This stretch of the target is crowded with positive charge. Arginines and lysines ring a small patch of greasy and aromatic side chains, so a binder has to answer the charge with acids and still bury something against the patch. An acid that is misplaced, or an oily residue facing a lysine, wastes the position.

The target is a MerR family regulatory protein from Candidatus Kryptonia, one of a family of DNA-binding transcription regulators. The binder is an 80-residue helical minibinder. Every structure here is a model, and every change in binding was computed, never measured.

Target sequence: MIYYIKDLALRLGVSRVTIINWEKRGFLKKPKRDKNNRRIYTDDDIREILSLVRETDYFKNLKKYRRNKKSNQTG

Starting binder: QLSSLSEEERAEQIVIQVNAMLDAFEKANPEIFSDDEDEAKQDRLVEKLDEKINAWEDAVEAGLFKNEEAIEEALQALLQ

Computed backbone of the complex, before any changes:
């Protein structure tokens, strides 16, 4: 089954803009795109993302990610 | 209230505030963030917004704002 970003947003309880922001920050992998450049997700993609967001200390990792990016981009 | 939070609780509140602002940004631009729209434009706008959000987050962590009202006001200003 193919899902779009609206389906992921509904399942996560966040906006599409938040999901795009997470992708650009590297919290989420870049999904495949259809011919109209829309993000497409498989069932496995959805399950992986839900597991990542719900089980990971995302809020705490966001702070660490920003600190490491500024001070250690090469490292 | 927020100034008395632990570092972890403050980080969580920052994420909540950013996500709420991103939701408002989407709602303010419904034609761009539709299901049928080419997502290249969406990507470009979110990239520009993310650069501003990163600068705001850096300023919050550096203690550059006078109080919680100034922090929230500066975040909302990014929607303009």
């Amino acid at each position: 089954m193919i899902y779009y970003i609206k389906d992921l947003a509904l399942r996560l309880g966040v906006s599409r803009v938040t999901i795009i922001n997470w992708e650009k920050r590297g919290f989420l992998k870049k999904p495949k795109r259809d011919k109209n450049n829309r993000r497409i997700y498989t069932d496995d993609d959805i399950r992986e993302i839900l597991s990542l967001v719900r089980e990971t200390d995302y809020f705490k990792n966001l702070k660490k990610y920003r600190r490491n990016k500024k001070s250690n981009q090469t490292g | 209230q927020l100034s008395s939070l632990s570092e972890e609780e403050r980080a969580e509140q920052i994420v909540i505030q950013v996500n709420a602002m991103l939701d408002a940004f989407e709602k303010a631009n419904p034609e761009i963030f539709s299901d049928d729209e080419d997502e290249a434009k969406q990507d470009r706008l979110v990239e520009k917004l993310d650069e501003k959000i990163n600068a705001w987050e850096d300023a919050v962590e550096a203690g550059l704002f006078k109080n919680e009202e100034a922090i929230e006001e500066a975040l909302q200003a990014l929607l303009q």

In the starting model, the binder's first helix lays Leu22, Phe25 and Glu26 near the target's Arg16, Val17 and Thr18. Its second helix sends Glu39, Asp43 and Asp50 toward the target's Arg39, Arg33 and Arg25. The loop between them contributes Phe33 and Asp35. Each mutant below was built on the working design, meaning the best one so far.

### Trial 1: A11L/D23Q/F33Y

All three edits fell in or just after the first helix. Ala11 sat near the target's Phe59 with little contact, and Asp23 rested against Ser15. Phe33, in the loop, lay on Val17 while its backbone hydrogen-bonded to Arg16.

Against the target, the A11L/D23Q/F33Y variant was predicted to perform far worse than the working design, which stayed as it was. The model gave no trustworthy placement for the mutant, so its new contacts can't be read. One possible reason is that Tyr33 brought a polar hydroxyl to a greasy contact, but the other two edits could be just as responsible.

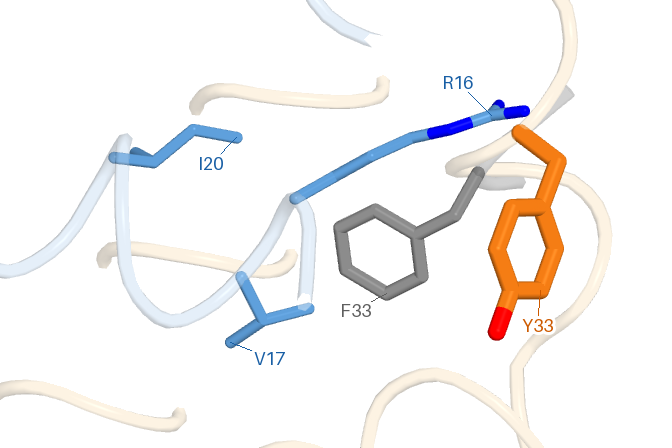
F33Y, with the old side chain in gray, the new one in orange and the target's Arg16, Val17 and Ile20 in blue; the variant is laid onto the earlier design's pose. In every panel, a dashed line is a polar contact in that particular model; the text follows the consensus of the predictions, so the two can differ.

### Trial 2: N19Y/N54K/Q80N

Asn19, on the first helix, only grazed the target's Thr18 and Trp22. Asn54, on the second, hydrogen-bonded to Arg25 and Arg66. Gln80, at the tail end, had no lasting contact.

The binder with N19Y/N54K/Q80N was predicted to bind the target more avidly than the working design, and all three edits were carried forward. Tyr19 now lay across Thr18, Trp22, Asn61, Leu62 and Tyr65, while Lys54 rested against Arg25. Asn80 still touched nothing. Some contacts made by Glu7, Glu8 and Glu12 near the helix start were lost. The likely gain is the large aromatic ring at 19, which suits a patch containing Trp22 and Tyr65, though the trio was only tested together.

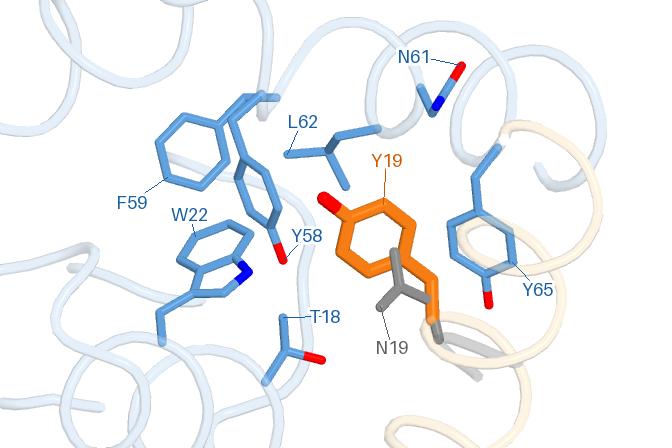
N19Y beside the target's Trp22, Leu62 and Tyr65, with the old binder laid onto the new pose.

### Trial 3: E8D/D23E/I53K

Two of these edits kept the charge and changed only the length. Glu8 had a salt bridge with the target's Lys60. Asp23, in the updated model, hydrogen-bonded to Tyr65 and paired with Lys69. Ile53 sat at the edge of Arg25.

The E8D/D23E/I53K variant was predicted to bind the target much less tightly than the working design, so none of it was kept. Asp8 lost its lysine, Glu23 kept only a glancing contact with Ser15, and Lys53 placed a positive charge near Arg25. The probable lesson is that an acid must also be the right length to meet its partner, with charge repulsion at 53 perhaps adding to the loss.

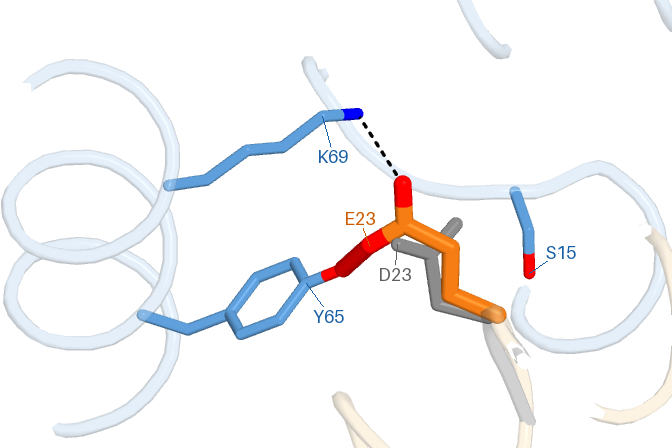
D23E near the target's Ser15, Tyr65 and Lys69.

### Trial 4: M21V/L45F/Q76M

None of the three original residues touched the target. Met21 was on the first helix, Leu45 on the second and Gln76 on the third.

Looking at M21V/L45F/Q76M, the predicted call was enhanced binding, and the edits joined the working design. The new residues didn't touch the target either. Elsewhere, Glu26 lost a hydrogen bond to the backbone of Val17, and Ser34 lost a backbone hydrogen bond to Arg16. The contacts therefore don't explain the improvement. An effect within the binder itself is possible, but nothing here shows it.

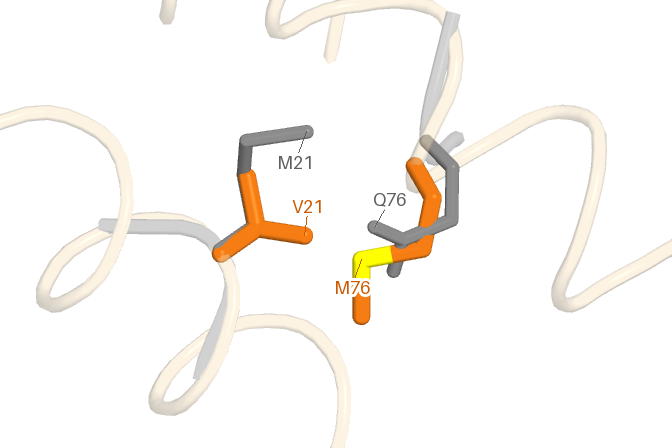
M21V and Q76M on the binder, with no target residue close enough to be drawn.

### Trial 5: A20L/E26M/E47Q

Ala20 lay against the target's Tyr65, and Glu47 against Lys24. Glu26 did more: it touched Ser15 and Val17, formed a salt bridge with Arg16, and its side chain hydrogen-bonded to Arg16's backbone.

Against the target, the A20L/E26M/E47Q variant was predicted to perform far worse than the working design, which was left unchanged. No reliable pose emerged. Two acids had been neutralized beside basic residues, and Met26 can't replace Glu26's charge or its hydrogen bond, which may explain much of the loss.

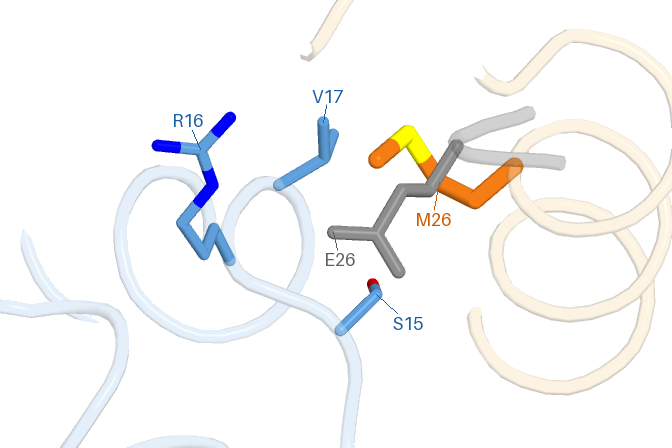
E26M beside the target's Ser15, Arg16 and Val17.

### Trial 6: I16S/E26L/E39Y

Ile16 packed on the target's Lys64 and Tyr65. Glu26 held Arg16 as before. Glu39, at the start of the second helix, lay on Arg38, paired with Arg39 and hydrogen-bonded to Arg39's backbone.

The binder with I16S/E26L/E39Y was predicted to bind the target far less avidly than the working design, and the edits were dropped. Again the mutant's placement was too uncertain to interpret. The edits removed two acids facing arginines and one greasy contact, a plausible cause, but they can't be ranked against each other.

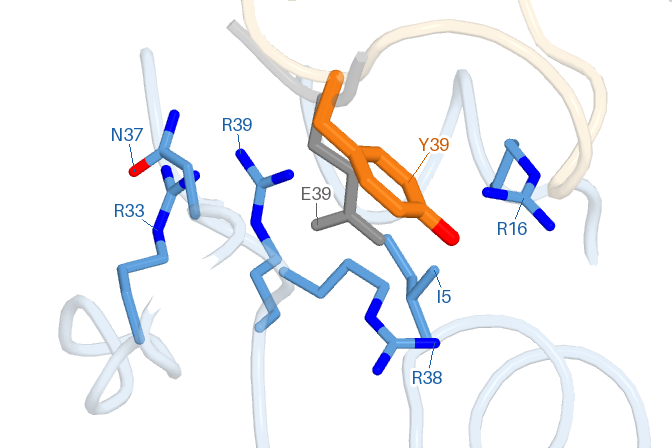
E39Y near the target's Arg33, Arg38 and Arg39, with the variant laid onto the earlier design's pose.

### Trial 7: E12D/D23R/K54P

Glu12 bridged the target's Lys60 and Lys64 and touched Asn61. Asp23 bonded with Ser15 and Tyr65 and paired with Lys69. Lys54 lay on Arg25.

The E12D/D23R/K54P variant was predicted to bind the target much less tightly than the working design, and it was not adopted. Asp12 and Pro54 touched nothing. Arg23 turned to Val14 and Ser15 and hydrogen-bonded to the backbone of Gly13, but the pairing with Lys69 was gone. Reversing the charge at 23 near a lysine probably hurt, and proline is a poor fit inside a helix.

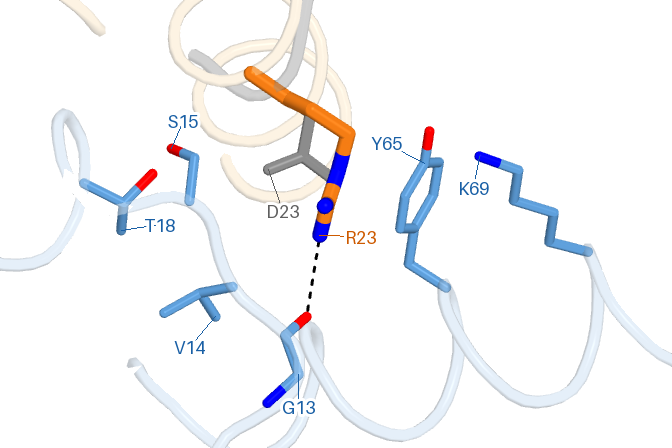
D23R near the target's Gly13, Ser15, Tyr65 and Lys69.

### Trial 8: E26I/F33L/E39T

This mutant changed three residues around Arg16 and its neighbors. Glu26 paired with Arg16, Phe33 packed on Arg16 and Val17, and Glu39 paired with Arg39.

Looking at E26I/F33L/E39T, the predicted call was severely reduced binding, so the working design stood. The pose couldn't be trusted. Losing two negative charges among arginines is the likeliest common thread, and Leu33 also lacks the aromatic ring of phenylalanine.

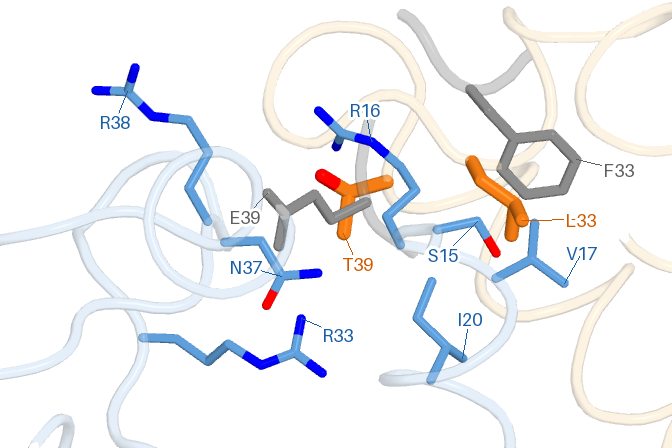
E39T and F33L near the target's Arg16, Val17 and Arg38, with the variant laid onto the earlier design's pose.

### Trial 9: A20M/D50E/K54P

Ala20 packed on the target's Tyr65. Asp50 hydrogen-bonded to Asn21 and formed a salt bridge with Arg25, which Lys54 also touched.

Against the target, the A20M/D50E/K54P variant was predicted to perform far worse than the working design, and nothing was carried over. Met20 kept Tyr65, and Glu50 kept Asn21 but lost Arg25. Pro54 touched nothing, and Glu57 lost its own salt bridge with Arg25. The weakened hold on Arg25 is a reasonable suspect.

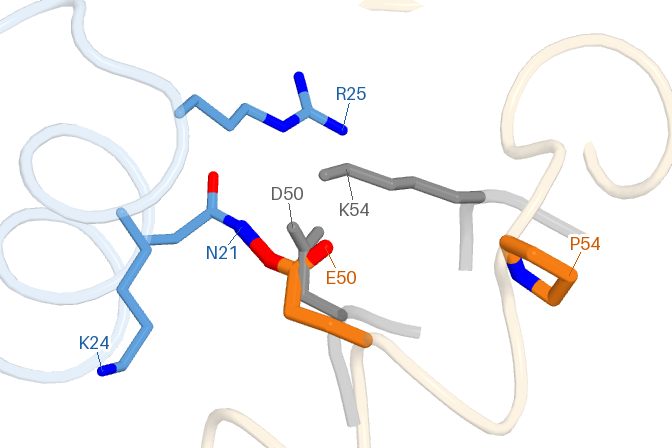
D50E and K54P near the target's Asn21, Lys24 and Arg25.

### Trial 10: A40Y/V46T/E57N

All three residues were on the second helix. Ala40 sat near the target's Asn37, Val46 packed on Val17, Ile20 and Asn21, and Glu57 paired with Arg25.

The binder with A40Y/V46T/E57N was predicted to bind the target far less avidly than the working design, which remained in place. Tyr40 packed on Asn37, and Thr46 gained hydrogen bonds to Lys24 but lost Asn21. Asn57 touched nothing, and the whole binder shifted. Thr46 put a polar group in a greasy spot and Asn57 gave up a charge, so either may have contributed.

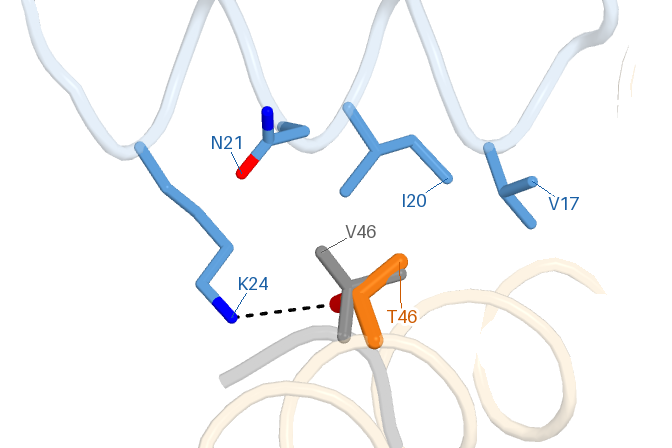
V46T beside the target's Val17, Ile20, Asn21 and Lys24.

### Trial 11: Y19N/F45L/K54N

This mutant returned three positions to their starting residues. Tyr19 covered the target's Thr18, Trp22, Asn61, Leu62 and Tyr65, Phe45 touched nothing, and Lys54 lay on Arg25.

The Y19N/F45L/K54N variant was predicted to bind the target less tightly than the working design, so the three residues stayed as they were. Asn19 only brushed Thr18 and Trp22, while Asn54 hydrogen-bonded to Arg25. The lost aromatic surface at 19 is the clearest likely cause, and it fits the earlier result for N19Y, though both tests included other edits.

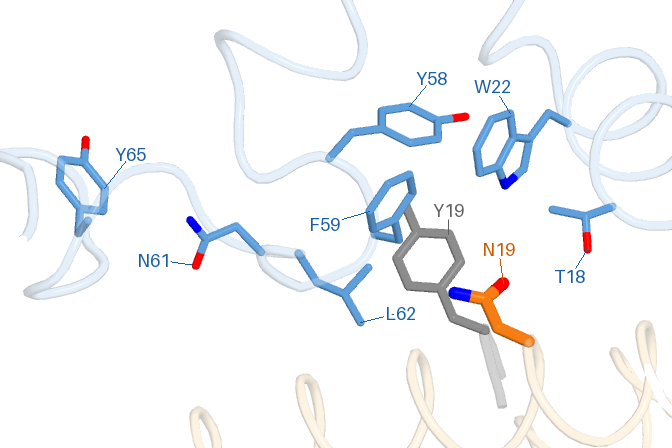
Y19N near the target's Trp22, Asn61, Leu62 and Tyr65.

### Trial 12: E12V/D35S/E57V

Three acids were replaced by uncharged residues. Glu12 bridged the target's Lys60 and Lys64, Asp35 paired with Lys6 and Arg16, and Glu57 paired with Arg25.

Looking at E12V/D35S/E57V, the predicted call was reduced binding, and the acids were retained. Val12 only skimmed Asn61, Val57 touched nothing, and Ser35 kept just a backbone hydrogen bond to Arg16. The loss of salt bridges with five basic residues fits the result, without showing which acid mattered most.

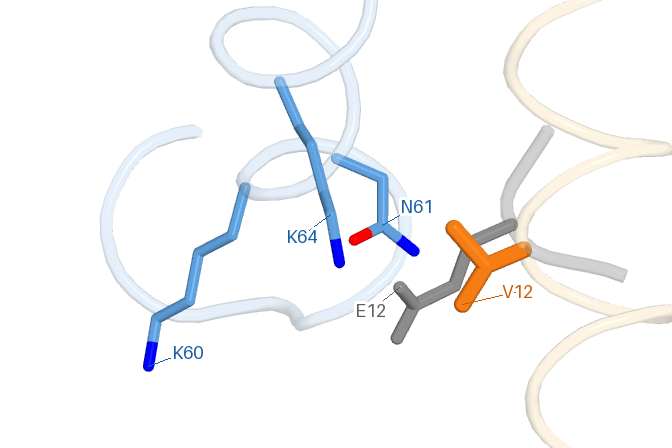
E12V near the target's Lys60, Asn61 and Lys64.

### Trial 13: I16V/E26L/D35E

Ile16 packed on the target's Lys64 and Tyr65, Glu26 held Arg16, and Asp35 paired with Lys6 and Arg16.

Against the target, the I16V/E26L/D35E variant was predicted to perform far worse than the working design, which was kept. No dependable contacts could be drawn. I16V and D35E are mild changes that preserve character, so the lost charge at 26 looks the more likely culprit, but this mutant can't prove it.

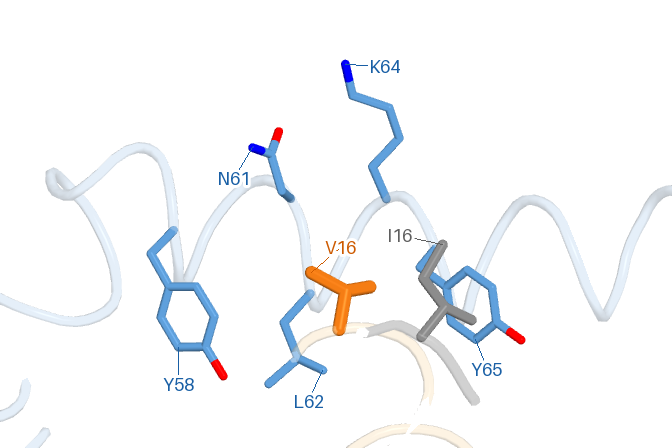
I16V near the target's Leu62, Lys64 and Tyr65.

### Trial 14: Q1G/Q13L/V15S/E72K

Of these four, only Val15 touched the target, packing on Asn61. Gln1, Gln13 and Glu72 made no lasting contact.

The binder with Q1G/Q13L/V15S/E72K was predicted to bind the target more avidly than the working design, and all four edits were carried forward. Ser15 still rested on Asn61, and the other three new residues remained clear of the target. Glu12 exchanged its contact with Asn61 for one with Lys64. A small polar serine is at least compatible with asparagine, but the contacts barely changed and don't account for the gain.

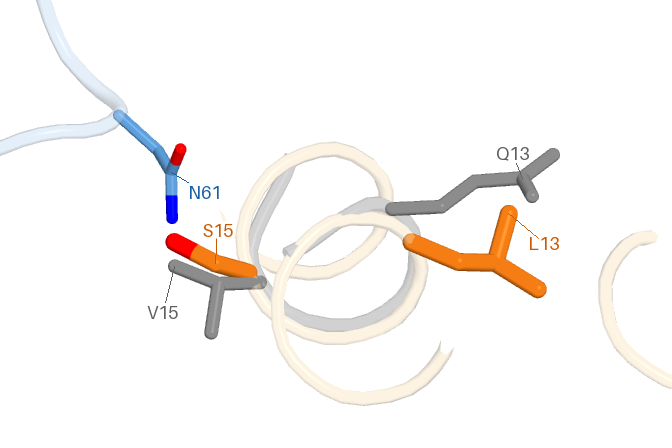
V15S and Q13L, with the target's Asn61.

### Trial 15: E12D/E26V/D43I/I53V

Glu12 paired with the target's Lys64, and Glu26 hydrogen-bonded to Arg16's backbone. Asp43 formed salt bridges with Arg33 and Arg39, despite sitting near the target's Glu23. Ile53 just reached Arg25.

The E12D/E26V/D43I/I53V variant was predicted to bind the target much less tightly than the working design, and it was set aside. Its pose was unreliable. Removing the acids at 26 and 43 beside arginines likely cost more than any relief from Glu23 returned.

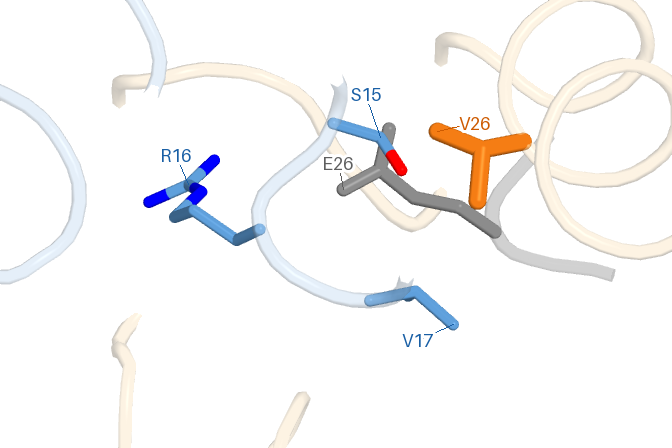
E26V near the target's Ser15, Arg16 and Val17.

### Trial 16: L22V/E26R/F33L/D43A

Leu22 packed on the target's Val17, Thr18 and Asn21. Glu26 hydrogen-bonded to Arg16's backbone, Phe33 packed on Arg16 and Val17, and Asp43 paired with Arg33 and Arg39.

Looking at L22V/E26R/F33L/D43A, the predicted call was strongly reduced binding, and the working design held. No new contact could be read with confidence. Arg26 would place positive charge beside Arg16, a likely source of repulsion, while the other three edits trimmed side chains that had been in use.

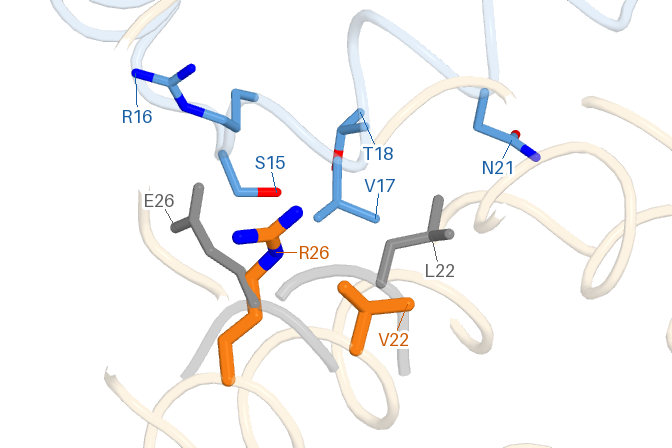
E26R and L22V near the target's Arg16, Val17 and Asn21, with the variant laid onto the earlier design's pose.

### The design that came out ahead

The best design was the one reached with Q1G/Q13L/V15S/E72K, which also carries N19Y/N54K/Q80N and M21V/L45F/Q76M. It was predicted to bind far better than the start.

Final binder: GLSSLSEEERAELISIQVYAVLDAFEKANPEIFSDDEDEAKQDRFVEKLDEKIKAWEDAVEAGLFKNEEAIKEALMALLN

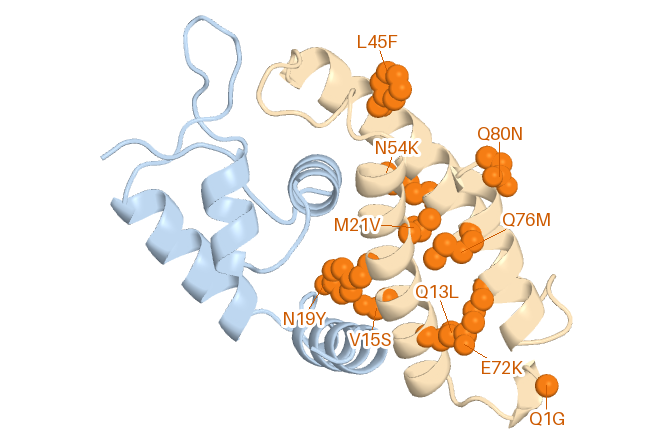
The whole final complex, with the target in pale blue, the binder in pale orange and the side chains that differ from the start as orange spheres.

### What this target wants from a binder

The predictions favor acids placed opposite the target's basic residues. On the binder, Glu12 faces Lys64, Asp23 faces Lys69, Asp35 faces Lys6 and Arg16, Glu39 and Asp43 face Arg39, and Asp50 and Glu57 face Arg25. Every mutant that changed one of these was predicted to be worse. Length seems to count as well as charge: D23E, E12D and D50E each lost a salt bridge in a readable model.

Glu26 deserves particular care. Methionine, leucine, isoleucine, valine and arginine all appeared there in mutants with large predicted losses. It was never changed alone, so the case is strong but not closed.

Between the charges, the predictions favor greasy and aromatic contact: Tyr19 against Trp22, Leu62 and Tyr65; Leu22, Phe33 and Val46 around Val17; and Ile16 against Tyr65. Tyr19 has the best support, since adding it accompanied a gain and removing it a loss, with other edits present both times. At 33, both tyrosine and leucine appeared in losing mutants, which favors keeping phenylalanine.

Not every contact has to be an opposite charge. Lys54 resting on Arg25 was part of a gain, while proline there appeared in two large losses. What to avoid, then, is neutralizing or reversing the acids, adding positive charge near the arginines and lysines, and putting proline within the second helix. Some predicted gains came with edits away from the interface, and their cause remains open.